# Side-chain swaps in a minibinder against a DUF4738 protein

The target was a DUF4738 domain-containing protein from Bacteroidaceae.

Target sequence: MSRRYLFAFMLVVGYLLSSCNETKNKINDKNTRDTISVDLSIKPGQVERKHKVIPFDSVNVDSIVGNYHVLYKTQDNGQVVTYPITDGKEKYTECYANGDVVLTINKDGKDILLNRKIQRDDFRAFIPEKEIVKYILSNFSIREVRDNEIAFDISFCIPDTDIYYPFEFIVSDNGSIKINEIIVEESDM

Starting minibinder: VEYNREYHEQQHNQHKAAFLAILQKVEAKGEDATLAEKKALGAARREFLEKFLSLLLYVKSHA

A model of the two together, with the target as the first chain:
Amino acid sequence: MSRRYLFAFMLVVGYLLSSCNETKNKINDKNTRDTISVDLSIKPGQVERKHKVIPFDSVNVDSIVGNYHVLYKTQDNGQVVTYPITDGKEKYTECYANGDVVLTINKDGKDILLNRKIQRDDFRAFIPEKEIVKYILSNFSIREVRDNEIAFDISFCIPDTDIYYPFEFIVSDNGSIKINEIIVEESDM
Amino acid sequence: VEYNREYHEQQHNQHKAAFLAILQKVEAKGEDATLAEKKALGAARREFLEKFLSLLLYVKSHA
């Protein structure tokens, strides 16, 4: 598929989803979204409701790729992120469970990483300190194997919005970890 | 599993199809769509966009 056509497709999909009137679909943007209402007060006669925690959707992967054996799981980490919502006359709090990655990588019988925990706070250099508490783990997946390293996609999002931060998570054969923020420019689309 | 171009194209195509199917159902219901259905649509959209981005980055690094 051509890279040029991928950009056009993304824009068309974004417009079709605007029926919720909430979208600035940004890979790493903040503060312009219409989908989260911040209401610091309760109007007379209203009862604030707190919804049950939406559970973290765990993933387990066991994959052999080239000389690597990759095992990872995403799992509930005990954090709950909350969002005050105003929907017409009703005010309530949405609650989402957050998760961590637990990653093991073996190459040629040697553990490169063993039960390595990867968590939201590991990304504080990239996500502003005041904003990071609003994010939950969205994706962790293998992208590709290179000569002496393996590249993963990892992302964090604000639930029920198009706002998320995508990263490249690279593990070298010596166990070194490199994290790159993915910046998608219009010319890449 | 081989994480090559064909793999990423298949992932992209599968998630695109799943998203479009949910989109069609939710649009047909209009205002009758439930909150749960609207959230499922949003989740499907994000999953599709994540796989689309993975394909884009794979292609870019091999251009």

All structures and effects on binding described here came from computational prediction, not from laboratory measurement.

## 1. H8F

The first swap, H8F in helix 1, was predicted to be very harmful. Binder H8 had rested against target R143 and hydrogen-bonded to its backbone. Phenylalanine kept the side-by-side contact, but its ring has no polar atoms and the bond disappeared. The binder also shifted, and its Y58 left target E144. The histidine's hydrogen bond probably helped hold the pose, so the starting design remained the current lead.

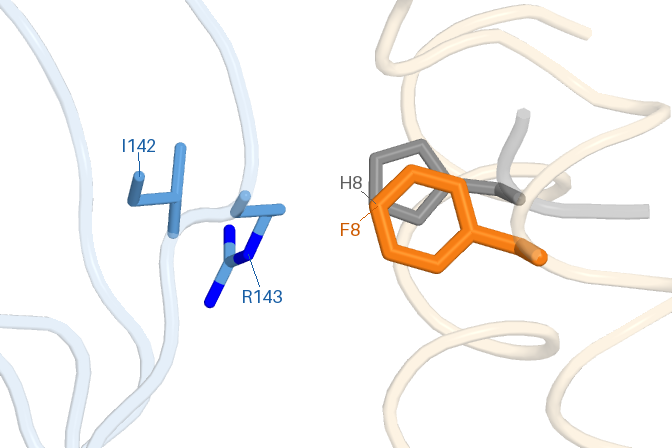
H8F beside target I142 and R143, with the old side chain in gray, the new one in orange and target residues in blue. These views use one predicted model apiece and draw its polar contacts as dashes; some don't hold up in repeat predictions, and the text doesn't count them.

## 2. R45W

Placing tryptophan in helix 2 with R45W was expected to hurt binding severely. Binder R45 had formed a salt bridge with target D162, which a bulky, neutral indole cannot do. The model found no reliable placement for this candidate, so blaming the lost charge pair was an inference.

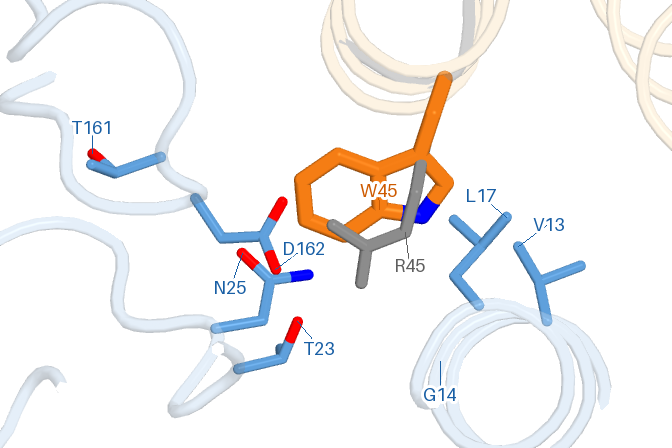
R45W laid onto the earlier design's pose, with target residues including T161 and D162.

## 3. R46E

The charge reversal R46E, also in helix 2, was predicted to do great harm. Binder R46 had lain against target C157 and hydrogen-bonded to the backbone of T161. Glutamate cannot donate such a bond, and it would bring negative charge toward the target's acidic D160 and D162. The modelled complex became too uncertain to interpret.

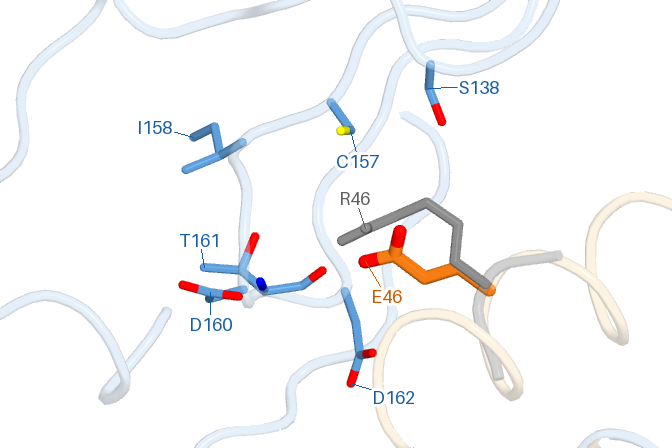
R46E laid onto the earlier design's pose, near target C157, D160, T161 and D162.

## 4. R46Y

R46Y was likewise expected to hurt badly, and its binding position could not be established. Tyrosine is uncharged, so repulsion alone could not explain both results at this position. More likely, reaching the backbone of target T161 while lying along C157 depended on arginine's flexible chain and positive, hydrogen-donating tip.

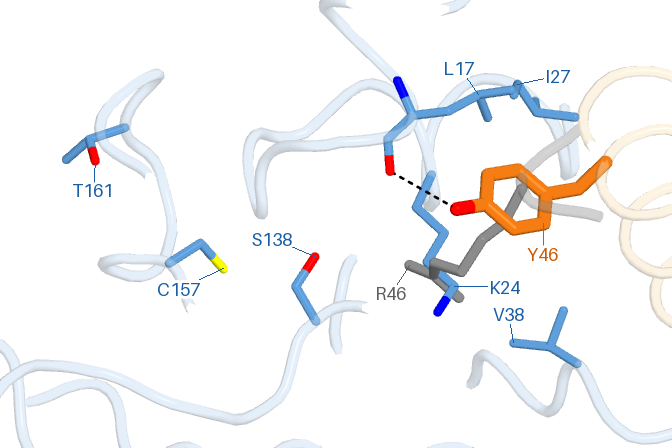
R46Y with target residues including S138, C157 and T161.

## 5. Y3D

In the binder's N-terminal loop, Y3D was predicted to be helpful, and this candidate became the current lead. Tyrosine had hydrogen-bonded to target S63 and touched V65 and I142, whereas aspartate kept only V65.

The binder settled into a new position, however. Its L35 met target D87, its R45 nestled against D162, and its R46 gained a hydrogen bond to S138. Meanwhile binder E50 left target N139, and binder K60 no longer lay snugly against D188. The benefit plausibly came from this reseating of helix 2, which a smaller loop residue may have allowed.

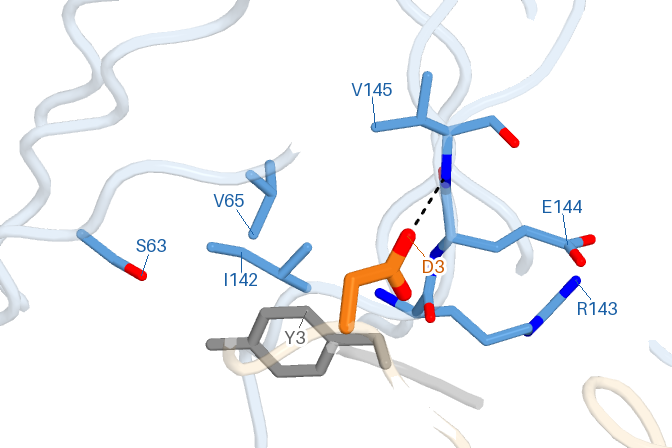
Y3D with target S63, V65, I142 and E144.

## 6. R46M

Methionine, introduced by R46M, was predicted to be highly harmful. In the current lead, binder R46 hydrogen-bonded to target S138 and the T161 backbone while touching C157, D162 and Y164. Methionine is long and flexible too, yet it gave no dependable complex. With acidic, aromatic and nonpolar replacements all faring poorly, arginine's charged head appeared to matter as well as its reach.

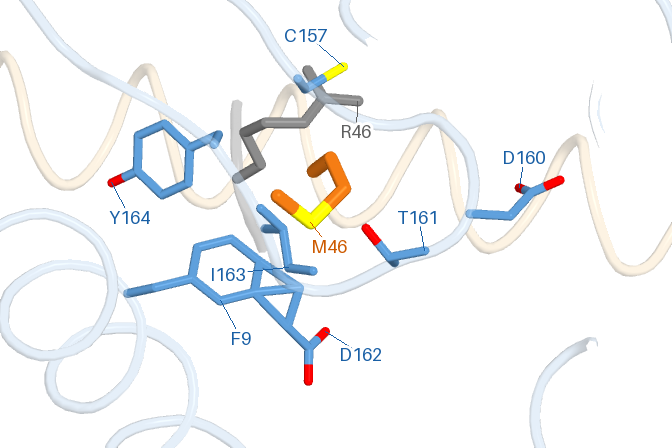
R46M with target C157, T161, D162 and Y164.

## 7. G42D

A large loss of binding was expected from G42D in helix 2. Binder G42 had only grazed the target loop at D160, T161 and D162, and the candidate could not be placed with confidence. Aspartate probably crowded this loop and repelled its acids, although one swap could not separate size from charge. A glycine with little contact can still matter for the room it leaves.

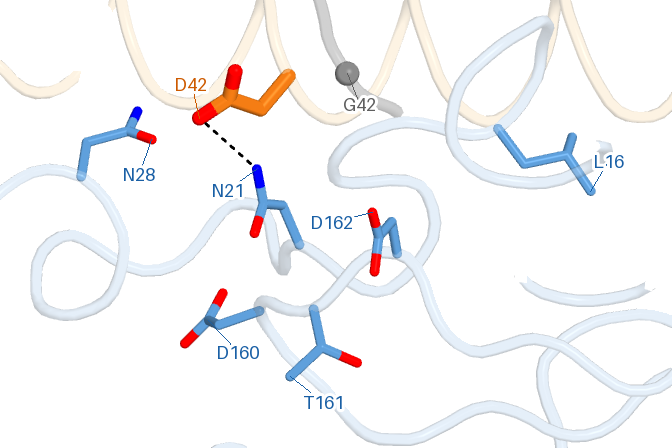
G42D with target residues including D160, T161 and D162.

## 8. D3H

Back in the N-terminal loop, D3H was expected to hurt. Histidine kept the contact with target V65 and reached I142, as tyrosine had. The pose moved, and binder E50 returned to target N139, but binder R46 lost D162 and Y164, and binder L53 lost V184. Both rings tried here thus touched I142 and ranked below aspartate, suggesting that extra contact at this position came at the expense of helix 2.

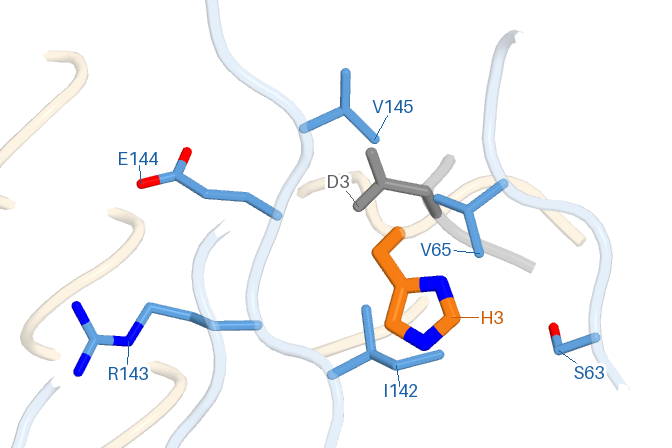
D3H with target S63, V65, I142 and E144.

## 9. L49R

L49R, in helix 2, was expected to help and was carried forward alongside Y3D. Leucine had leaned on target Y164. Arginine preserved that contact and added a salt bridge to target D162, already the partner of binder R45. The salt bridge between binder K39 and target D160 was lost, but the trade appeared worthwhile. Arginine likely suited a spot where an aromatic ring and an acid were both within reach.

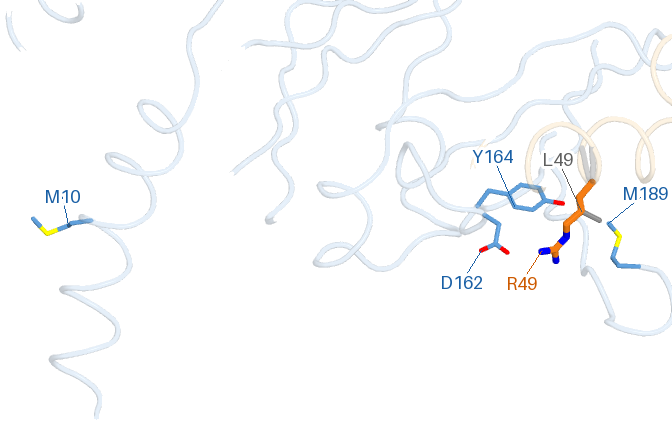
L49R with target D162, Y164 and M189.

## 10. H8D

The prediction for H8D was strongly harmful, with no trustworthy pose. An aspartate might seem a natural partner for target R143, but binder H8 had bonded to that residue's backbone as well as resting against it. Phenylalanine had offered a ring without polarity, and aspartate offered polarity without a ring. Histidine probably worked because it supplied both.

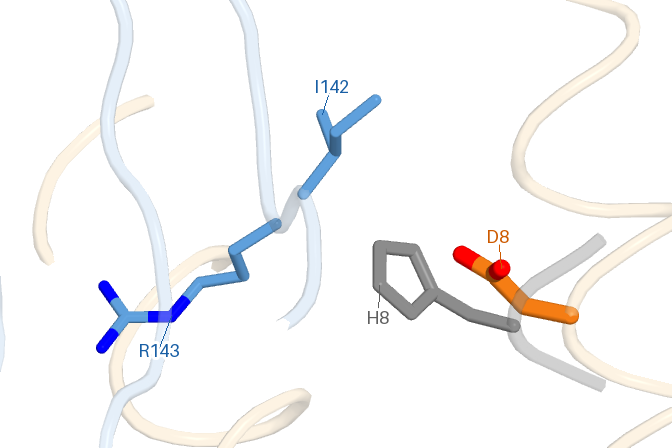
H8D laid onto the earlier design's pose, beside target I142 and R143.

## 11. L53V

Shortening a helix 2 side chain with L53V was predicted to be helpful, making this candidate the current lead. Leucine had touched target P166, I182 and V184, and valine retained I182 and V184. The compact side chain may have fitted this hydrophobic patch more comfortably, but the contacts alone did not explain the gain.

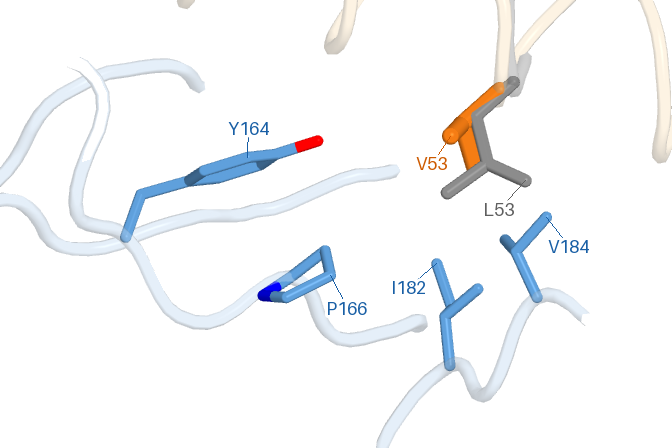
L53V with target Y164, P166, I182 and V184.

## 12. S54T

S54T was predicted to be harmless, but no better than the current lead, and was not kept. Threonine preserved this helix 2 position's hydrogen bond to target D153 and also touched R143, while binder E50 regained target N139. The hydroxyl shared by serine and threonine seemed to be the useful feature.

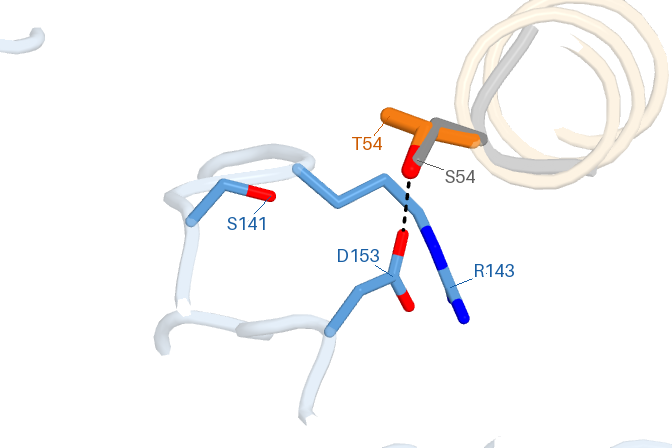
S54T with target S141, R143 and D153.

## 13. L57A

Trimming helix 2 with L57A was expected to hurt. Leucine had spanned target R143 and I182, whereas alanine reached only R143, and the binder shifted. Unlike the modest shortening at binder position 53, this cut gave up I182, which probably weakened the hydrophobic core of the interface.

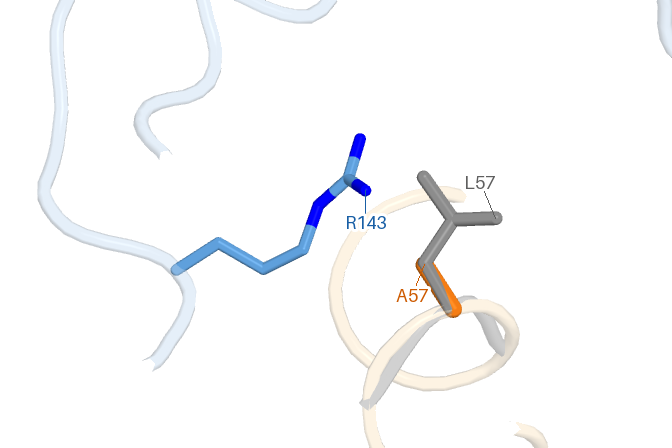
L57A beside target R143, with the old binder laid onto the new pose.

## 14. F52Y

Little change in binding was expected from F52Y in helix 2. Phenylalanine had touched the target's terminal M189. Tyrosine kept that contact, met D188 and hydrogen-bonded to its backbone. A new bond near a chain end may be worth little, since water competes for it and the partner is often mobile. The current lead kept phenylalanine.

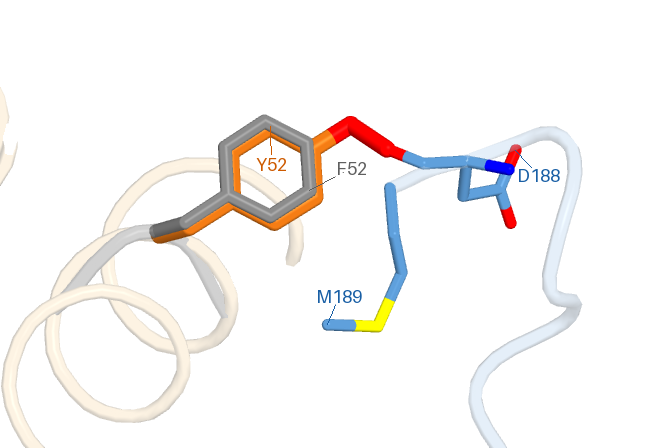
F52Y with target D188 and M189.

## 15. K51L

The helix 2 swap K51L was predicted to be harmful. Lysine had only brushed target N139 and S141, leucine made no lasting contact, and the pose moved. A hydrophobic residue may have been ill suited to this polar edge, though such faint contacts left the cause unclear.

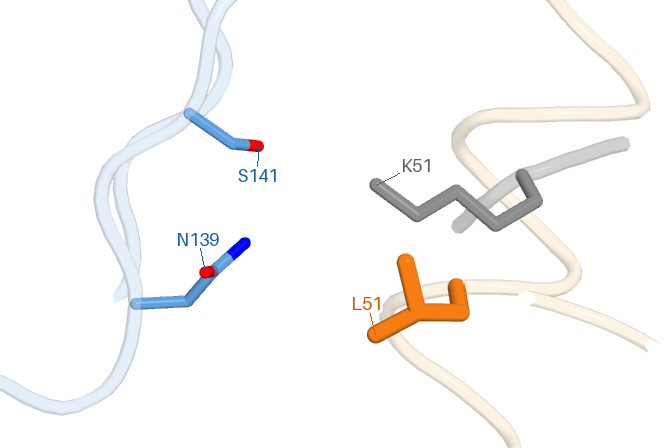
K51L near target N139 and S141.

## 16. E31M

E31M, in the loop between the binder's helices, was also expected to hurt. Neither glutamate nor methionine touched the target consistently. Far along helix 2, however, binder L56 lost contact with target D188, and binder K60 lost its salt bridge to the same residue. The effect appeared indirect, and the contacts did not show how it arose.

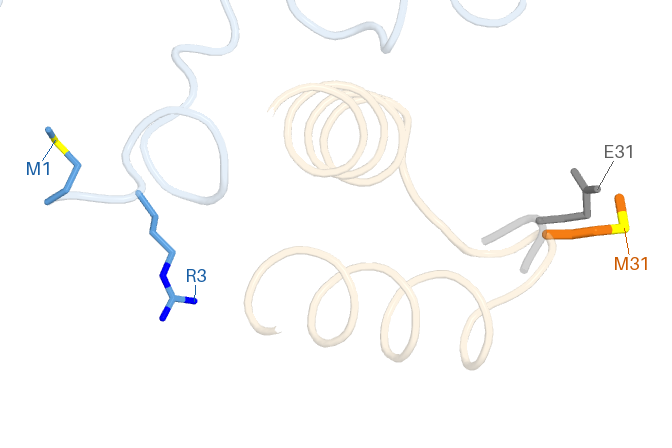
E31M with target M1 and R3.

## 17. A43V

For A43V in helix 2, the predicted effect was neutral, so the swap was not adopted. Alanine had barely reached target D160 and T161, while valine sat against D160. Binder K39 recovered its salt bridge to D160, but binder V53 lost target V184. The gains and the loss may have cancelled out.

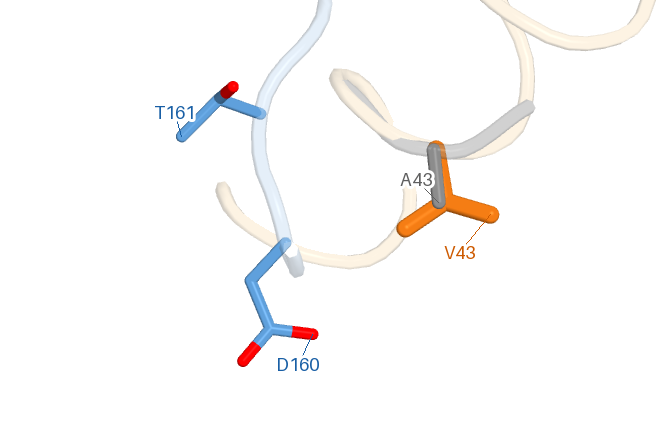
A43V with target D160 and T161.

## 18. R45N

R45N was predicted to be harmful. Asparagine still touched target D162, but with a hydrogen bond in place of the salt bridge. The pose shifted, and new contacts from binder N45 to target V12 and from binder E50 to N139 did not compensate. Both this swap and the more damaging R45W removed the positive charge, supporting the inference that D162 favored a cationic partner.

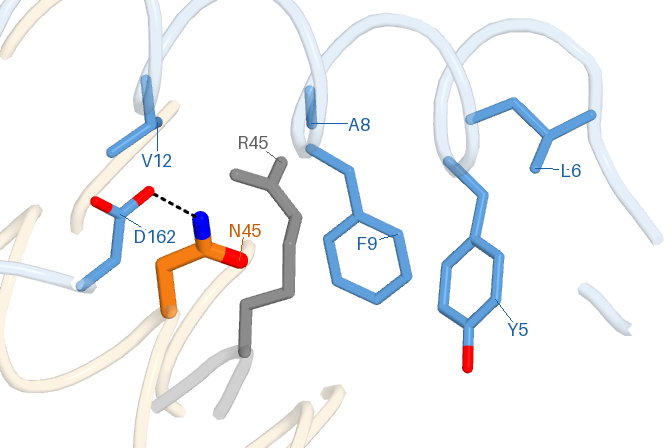
R45N with target residues including F9, V12 and D162.

## The final design

The best design carried Y3D, L49R and L53V, and was predicted to bind far better than the starting one, with a confidently modelled interface. In this final model, binder E2 hydrogen-bonded to target S63 and touched I142, while binder D3 lay against E144 and bonded to the backbone of V145.

Final sequence: VEDNREYHEQQHNQHKAAFLAILQKVEAKGEDATLAEKKALGAARREFREKFVSLLLYVKSHA

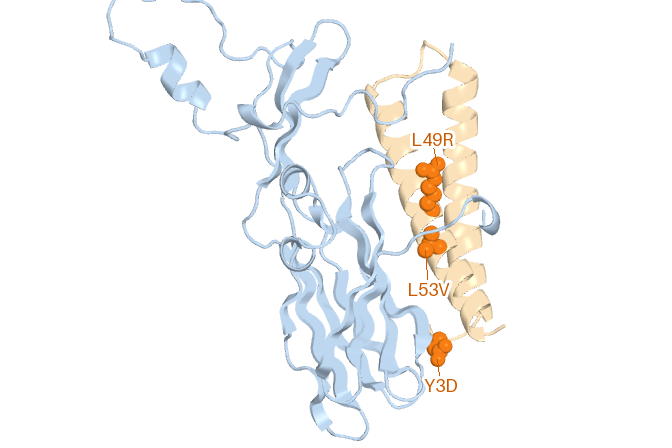
The whole final complex, with the target in pale blue, the binder in pale orange and the side chains that differ from the start as orange spheres.

## What the target wants from a binder

The predictions favored positive charge facing the target's acidic loop from D160 to D162. Binder R46 tolerated none of the replacements tried, and R45 and R49 both paired with D162. Glycine at binder position 42 likely left room for this loop. In helix 1, histidine was preferred at position 8, against the backbone of target R143.

At the target's hydrophobic I182 and V184, the predictions favored a compact valine at binder position 53 and a full-length leucine at 57. Position 54 accepted serine or threonine opposite target D153, and position 52 accepted phenylalanine or tyrosine. Binder E50, bonded to target S138 and S155, and K60, paired with D188, also contributed contacts but were never varied.

The predictions argued against acids at binder positions 8, 42 and 46, neutral replacements for R45 or R46, tyrosine or histidine at position 3, and the hydrophobic swaps tried at 31 and 51. Added contacts alone were a poor guide: what the models appeared to favor was a well-seated helix 2, with its arginines against the acidic loop.